# Minibinder variants against the redox-sensing transcriptional repressor Rex

Target, Rex: MSNQKNNIPRATLKRLPLYYRLVNQLHEKGIDRVNSKTISEALDIDSASIRRDFSYFGELGKKGYGYNVESLLEFFKSKISESDTIKIGLVGVGNLGKALLSYNFSIHDEMVITEAFDIRDDIVGTKVGKVIVNKMEDLQSILKSAELDVVILTTPGSAAQEAADQIVDSGVKGILNFTPTRINVPDDVSVHQIDLGIELQSLLFFMNNLRNSN

Starting binder: SLTVNQIIALAVYVLIIVAAENTPEIRRRGREILDELREQLRRSTDNSYAAKFARFIVEKVIAKVDRRQ

The predicted pose of the binder on its target:
Amino acid sequence: MSNQKNNIPRATLKRLPLYYRLVNQLHEKGIDRVNSKTISEALDIDSASIRRDFSYFGELGKKGYGYNVESLLEFFKSKISESDTIKIGLVGVGNLGKALLSYNFSIHDEMVITEAFDIRDDIVGTKVGKVIVNKMEDLQSILKSAELDVVILTTPGSAAQEAADQIVDSGVKGILNFTPTRINVPDDVSVHQIDLGIELQSLLFFMNNLRNSN
Amino acid sequence: SLTVNQIIALAVYVLIIVAAENTPEIRRRGREILDELREQLRRSTDNSYAAKFARFIVEKVIAKVDRRQ
């Protein structure tokens, strides 16, 4: 306890986003106080773990009448700084890419898109939201210096593998692949495939079956 | 409950529809859908990049819907 006052355990830090999201939602609803039982039920985390986690957060709680929501929120905001936010690169600035870039983000978001790339001359150099689109020639130099965690891949399917190779060569270890083309990457790179067309068809099929069952 | 991929796809399609037809009724219906997605994601302990992206896109689309423009 005293030997961990300013050194929050890694497991506790990993749960911070869960606590932050719940407390922010409570704050938006105008709720002033929350107890460990309420948090436990909302997050499916045992109350003893919540109390232990919150003991590392300092003066936020009192002897079992609960925690002040606004105080918790201010603490979580200070610990979920811009340096803790996952920084994302975007490769391909089509309709989805533009939509993702076009709105301001809070520095308290869990993720933020900080870099964007495209091959098309009419897109390169334009500002979309807060980001200026870089040319693909600069991808490796920018990604290496930016130390990005994840790249979103939204190129046409025919360009997906070539773009993925450049992303991997930049040292990026995580790819969210929105193209319809599966990509081949080294074993130490994590790829998650999301085919929006297939997912829409699946949703429409389930929606049609629910109507017929009503 | 929906899969992470289904949540991402639904949020993206709400974004596209609101961008194309930004009327009060479409914003209201879109917000109802997004609130349900946000609630499902709030209860999740999935810390994969896909789950984190799902949370990101849902919040971003909520912000779009709330702007009226």

All structures and outcomes here are computed predictions, and none has been tested by experiment.

## 1. Y13I

Does binding to Rex go down after the binder mutation Y13I?

No, predicted binding stays about level. In the binder's first helix, Y13 rests against Rex L200 and hydrogen-bonds to the backbone of Rex L196. Isoleucine keeps only the L200 contact, suggesting that the hydrogen bond adds little. The starting design remains the baseline, the best design so far.

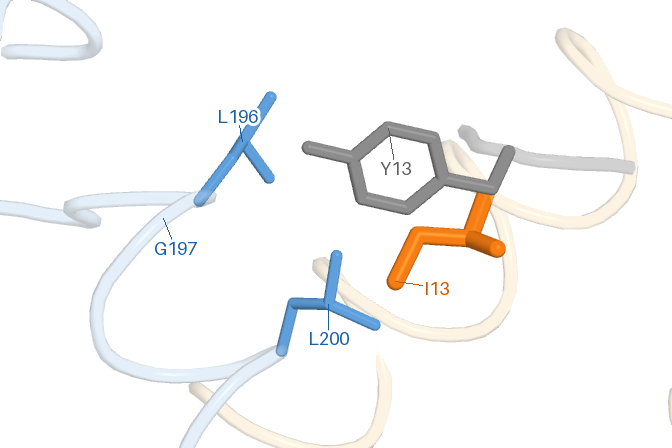
Y13I near Rex L196, G197 and L200, with the old side chain gray, the new one orange and Rex residues blue. The close-ups each come from a single predicted structure, whose polar contacts are dashed; a bond that most other predictions lack is treated as absent in the text.

## 2. A50V

After A50V, does the binder hold Rex more or less avidly?

More avidly, according to the prediction. Both side chains touch Rex H192 from the third helix, and the larger valine may fill the space better. The neighboring binder residue Y49 also gains hydrogen bonds to Rex I175 and S190, while leaving Rex I86. A50V joins the baseline.

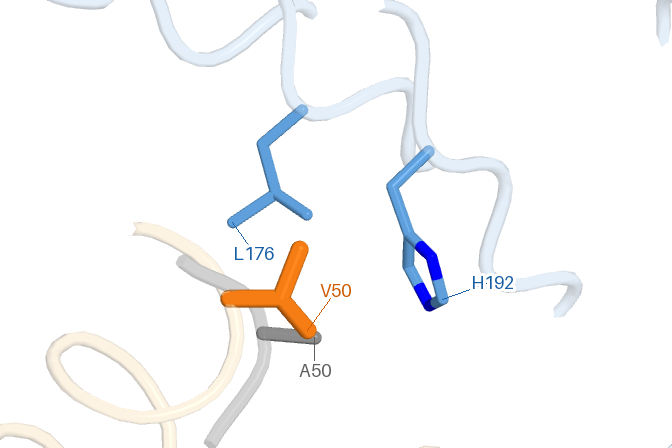
A50V beside Rex L176 and H192.

## 3. I17T

What would you expect if I17T were applied to the baseline?

Expect stronger binding, probably. I17, in the first helix, has no stable partner on Rex, whereas threonine meets Rex L210. Binder Q6 and A9 also gain contacts with Rex L203 and L200, so the helix may sit better, although Y13 loses its hold on Rex L196. I17T is carried forward.

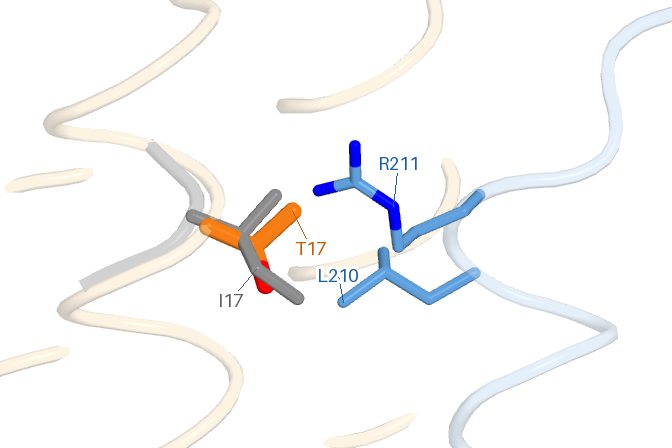
I17T beside Rex L210 and R211.

## 4. Y49F

True or false: Y49F would boost the binder's affinity for Rex.

False; predicted affinity goes down. Y49, in the third helix, hydrogen-bonds to Rex I175, S190 and H192. Phenylalanine lacks the hydroxyl and makes only nonpolar contacts, with Rex I86, M111, V150 and L176. Losing the polar anchor is a likely cause, and the baseline keeps Y49.

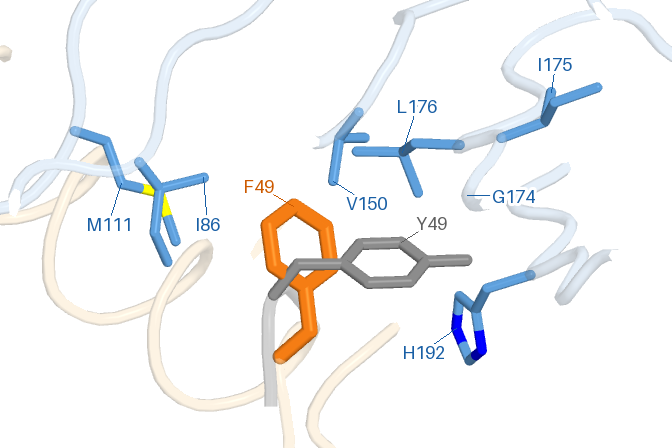
Y49F among Rex I86, M111, V150, I175, L176 and H192.

## 5. V12A, R29V and R43M

Together, V12A, R29V and R43M would impair recognition of Rex. True?

True, modelled recognition is severely impaired, and the variant cannot be placed reliably on Rex. In the baseline, V12 in the first helix nestles against Rex L96 and L196. In the second helix, R29 lies on Rex L210, while R43 only grazes the target. Lost nonpolar packing is plausible, but no single mutation can be blamed. None is kept.

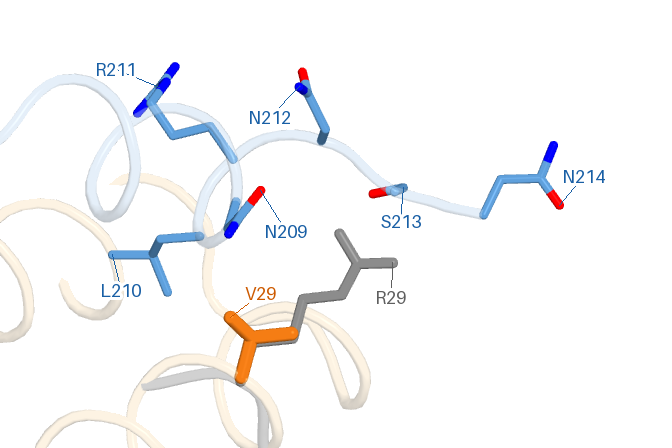
R29V near Rex N209 to N214, with the variant overlaid on the baseline's pose.

## 6. I16D

Does binding drop after the mutation I16D?

Yes, it is predicted to drop sharply. I16, in the first helix, makes no lasting contact with Rex, and aspartate only brushes Rex N95. Binder N5, R42 and S44 lose hydrogen bonds to the target, hinting at a wider shift that the local contacts do not explain. The baseline is unchanged.

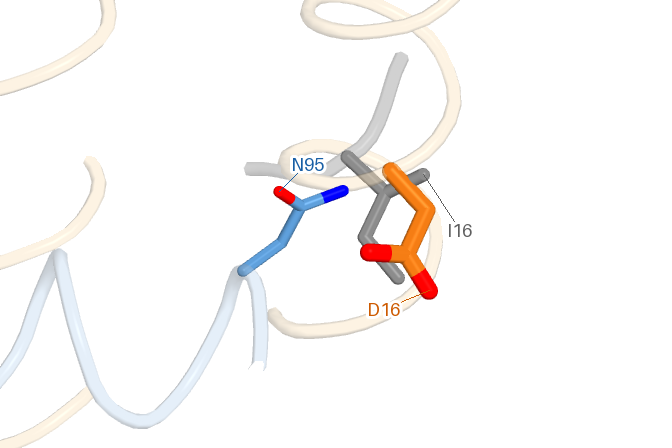
I16D beside Rex N95.

## 7. K64D

With K64D, is Rex bound more or less avidly?

Less avidly, the prediction suggests. The long side chain of K64, in the third helix, leans on Rex Y103, while the short aspartate finds no steady partner in this variant. Giving up that contact with nothing in its place may account for the decline. The variant is set aside.

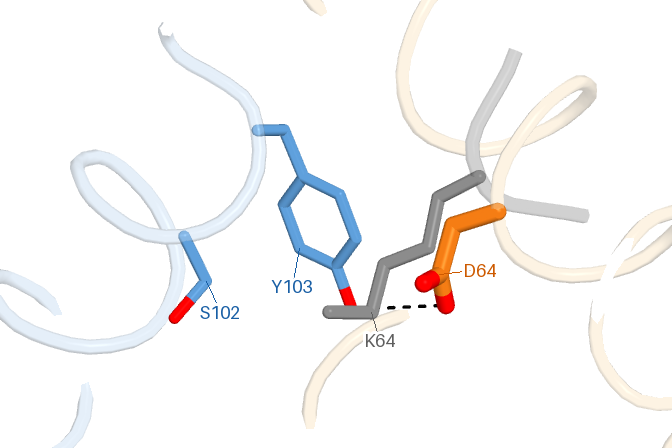
K64D near Rex S102 and Y103.

## 8. I8L

What should happen to binding if the binder carries I8L?

Expect much weaker binding. Both isomers touch Rex F178 and I194 from the first helix, so their partners alone do not explain the result. Nearby, binder N5 loses a hydrogen bond to Rex E199 and binder A9 leaves Rex L200. Leucine's different branching may unseat the helix. I8 stays.

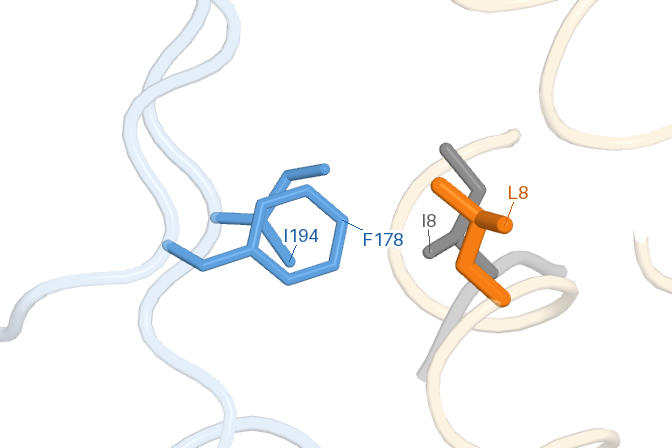
I8L beside Rex F178 and I194.

## 9. K52R, F53L and F56A

True or false: combining K52R, F53L and F56A would raise affinity.

False; computed affinity falls steeply, and no dependable bound arrangement emerges. In the baseline, all three third-helix residues touch Rex M111. F53 also reaches Rex I152, L176 and F178, and F56 meets Rex F105. Removing two aromatic rings probably leaves this hydrophobic surface underfilled, though the mutations' effects cannot be separated. The baseline stands.

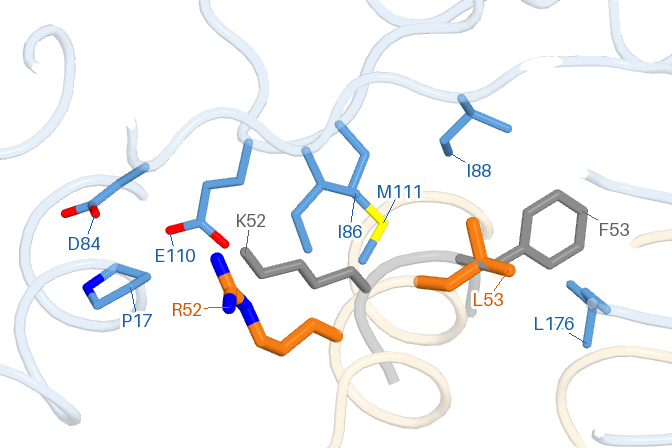
F53L and K52R near Rex I86, I88, E110, M111 and L176.

## 10. L10A, R29L and T45N

Is it true that L10A, R29L and T45N together would impair recognition?

It is, and the predicted loss is large. L10, in the first helix, covers Rex L203 and F206, whereas alanine scarcely reaches L203. Binder position 29 lets go of Rex L210, and position 45, in a loop, lets go of Rex L18. Any of these losses could contribute, and all three mutations are dropped.

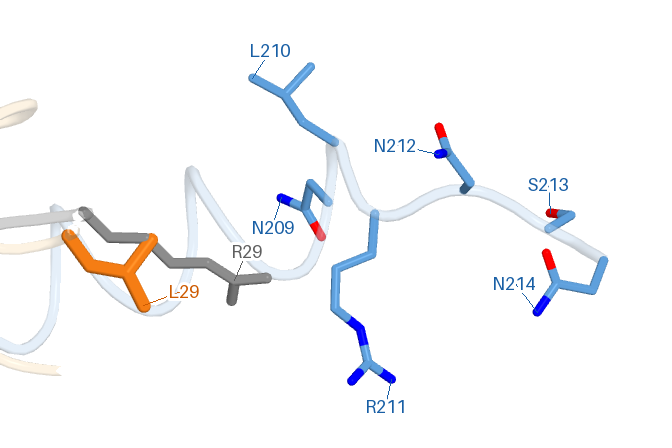
R29L near Rex N209 to N214.

## 11. K52Q

Does K52Q make binding go down?

Yes, predicted binding weakens. Glutamine preserves this third-helix position's contacts with Rex I86 and M111, but not with Rex E110. A positive charge may suit that acidic neighbor better than a neutral amide does. The baseline retains K52.

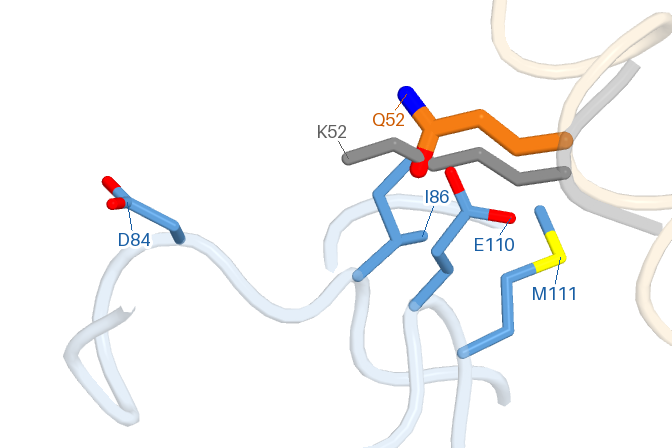
K52Q among Rex D84, I86, E110 and M111.

## 12. Y13A, R43G and Y49I

After Y13A, R43G and Y49I, does the binder grip Rex more or less avidly?

Less avidly, as modelled. In the current baseline, Y13 spans Rex L200, M207, L210 and R211, of which alanine keeps only L200. I49 still touches Rex V150 and L176 but lacks tyrosine's hydrogen bonds, and position 43 stays marginal. The result fits that of Y49F, though the other mutations may share the cost. None is adopted.

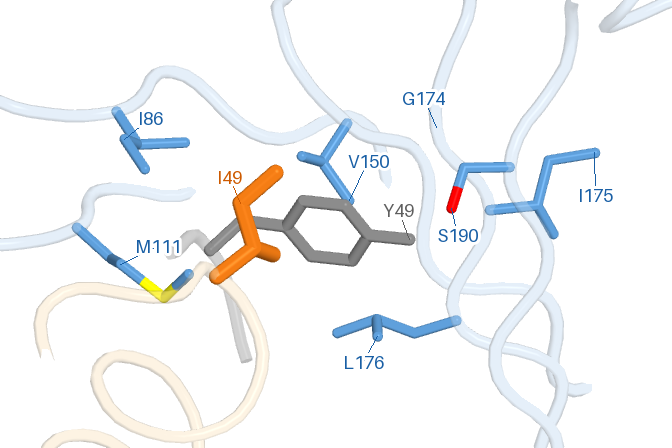
Y49I near Rex V150, I175, L176 and S190.

## 13. I26Y

What would you expect from testing I26Y against Rex?

Expect weaker binding, most likely. I26, in the second helix, sits against Rex L210, while tyrosine makes no consistent contact with the target. The ring may be too bulky for this spot. The baseline keeps I26.

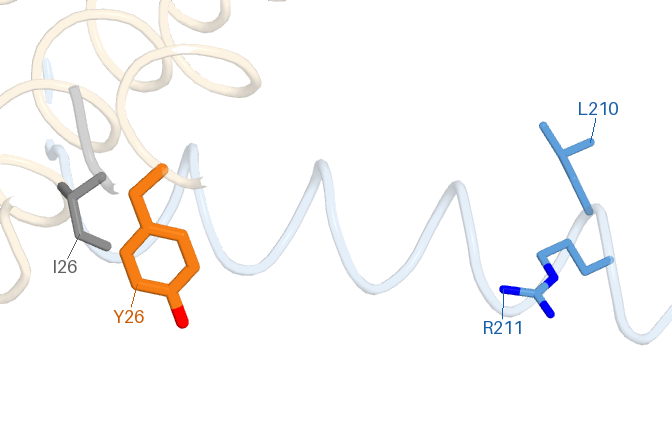
I26Y beside Rex L210 and R211.

## 14. I16D, K60A and K64D

True or false: I16D, K60A and K64D together would boost affinity.

True, predicted affinity rises greatly. In the baseline, K60 in the third helix engages Rex Y103 and N104 and forms a salt bridge with Rex D109. Alanine gives up the polar links and tucks against Rex L100 and Y103. D64 now meets Rex A99, and D16 hydrogen-bonds to Rex N95.

Each aspartate is unfavorable alone, so context matters. Perhaps the small A60 lets the binder settle against this Rex helix and brings both within reach, but no variant tests K60A by itself. All three mutations enter the baseline.

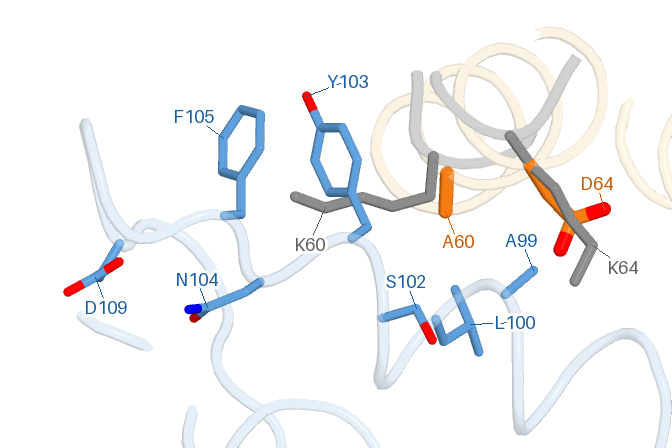
K60A and K64D near Rex A99, L100, Y103, N104 and D109.

## 15. R42L

R42L would impair recognition of Rex. True?

Not true; predicted recognition holds roughly steady. R42, in the second helix, only skims Rex L43, while leucine lies against Rex R21, L22 and L43. The added contacts bring no clear benefit, possibly because this patch is peripheral. R42L is not kept.

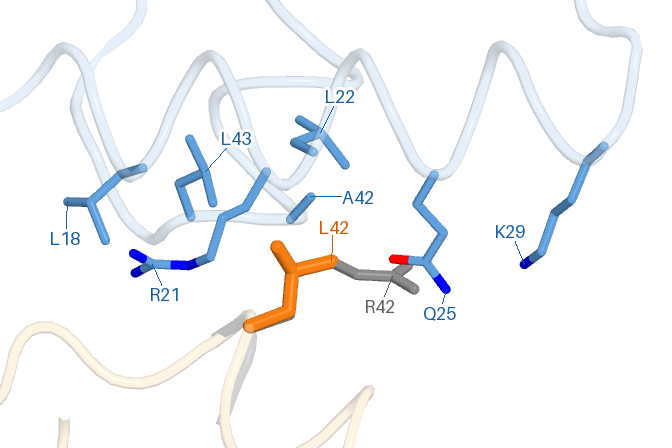
R42L near Rex R21, L22 and L43.

## The best design and what Rex wants from a binder

The best design carries I16D, I17T, A50V, K60A and K64D, and is predicted to bind far better than the start.

Its sequence: SLTVNQIIALAVYVLDTVAAENTPEIRRRGREILDELREQLRRSTDNSYVAKFARFIVEAVIADVDRRQ

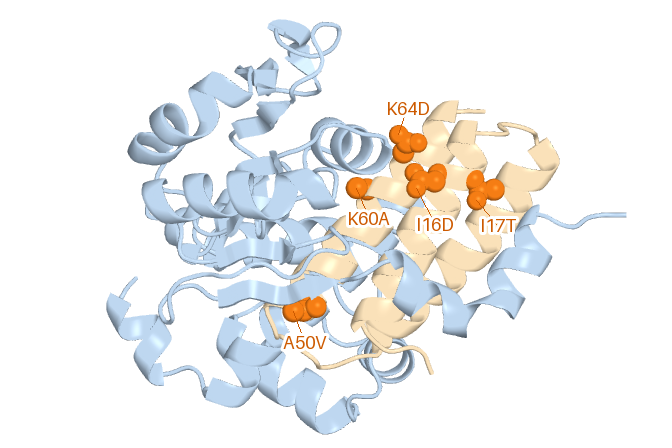
The final complex, with Rex pale blue, the binder pale orange and side chains that differ from the start as orange spheres.

The predictions favor a largely hydrophobic interface carried by the binder's first and third helices. On the first, they favor isoleucine at 8 against Rex F178 and I194, and threonine at 17 against Rex L210, which I26 also touches from the second helix. Nonpolar L10 and V12 probably help, while position 13 tolerates isoleucine in the starting design.

On the third helix, they favor tyrosine at 49, valine at 50, lysine at 52 and probably aromatic rings at 53 and 56, although the hydrogen bonds of Y49 are not evident in the final complex. A small A60 is favored as a set with D16 and D64, facing Rex N95 to Y103.

The predictions argue against adding either aspartate alone, leucine at 8, tyrosine at 26, and shrinking several large nonpolar contacts at once.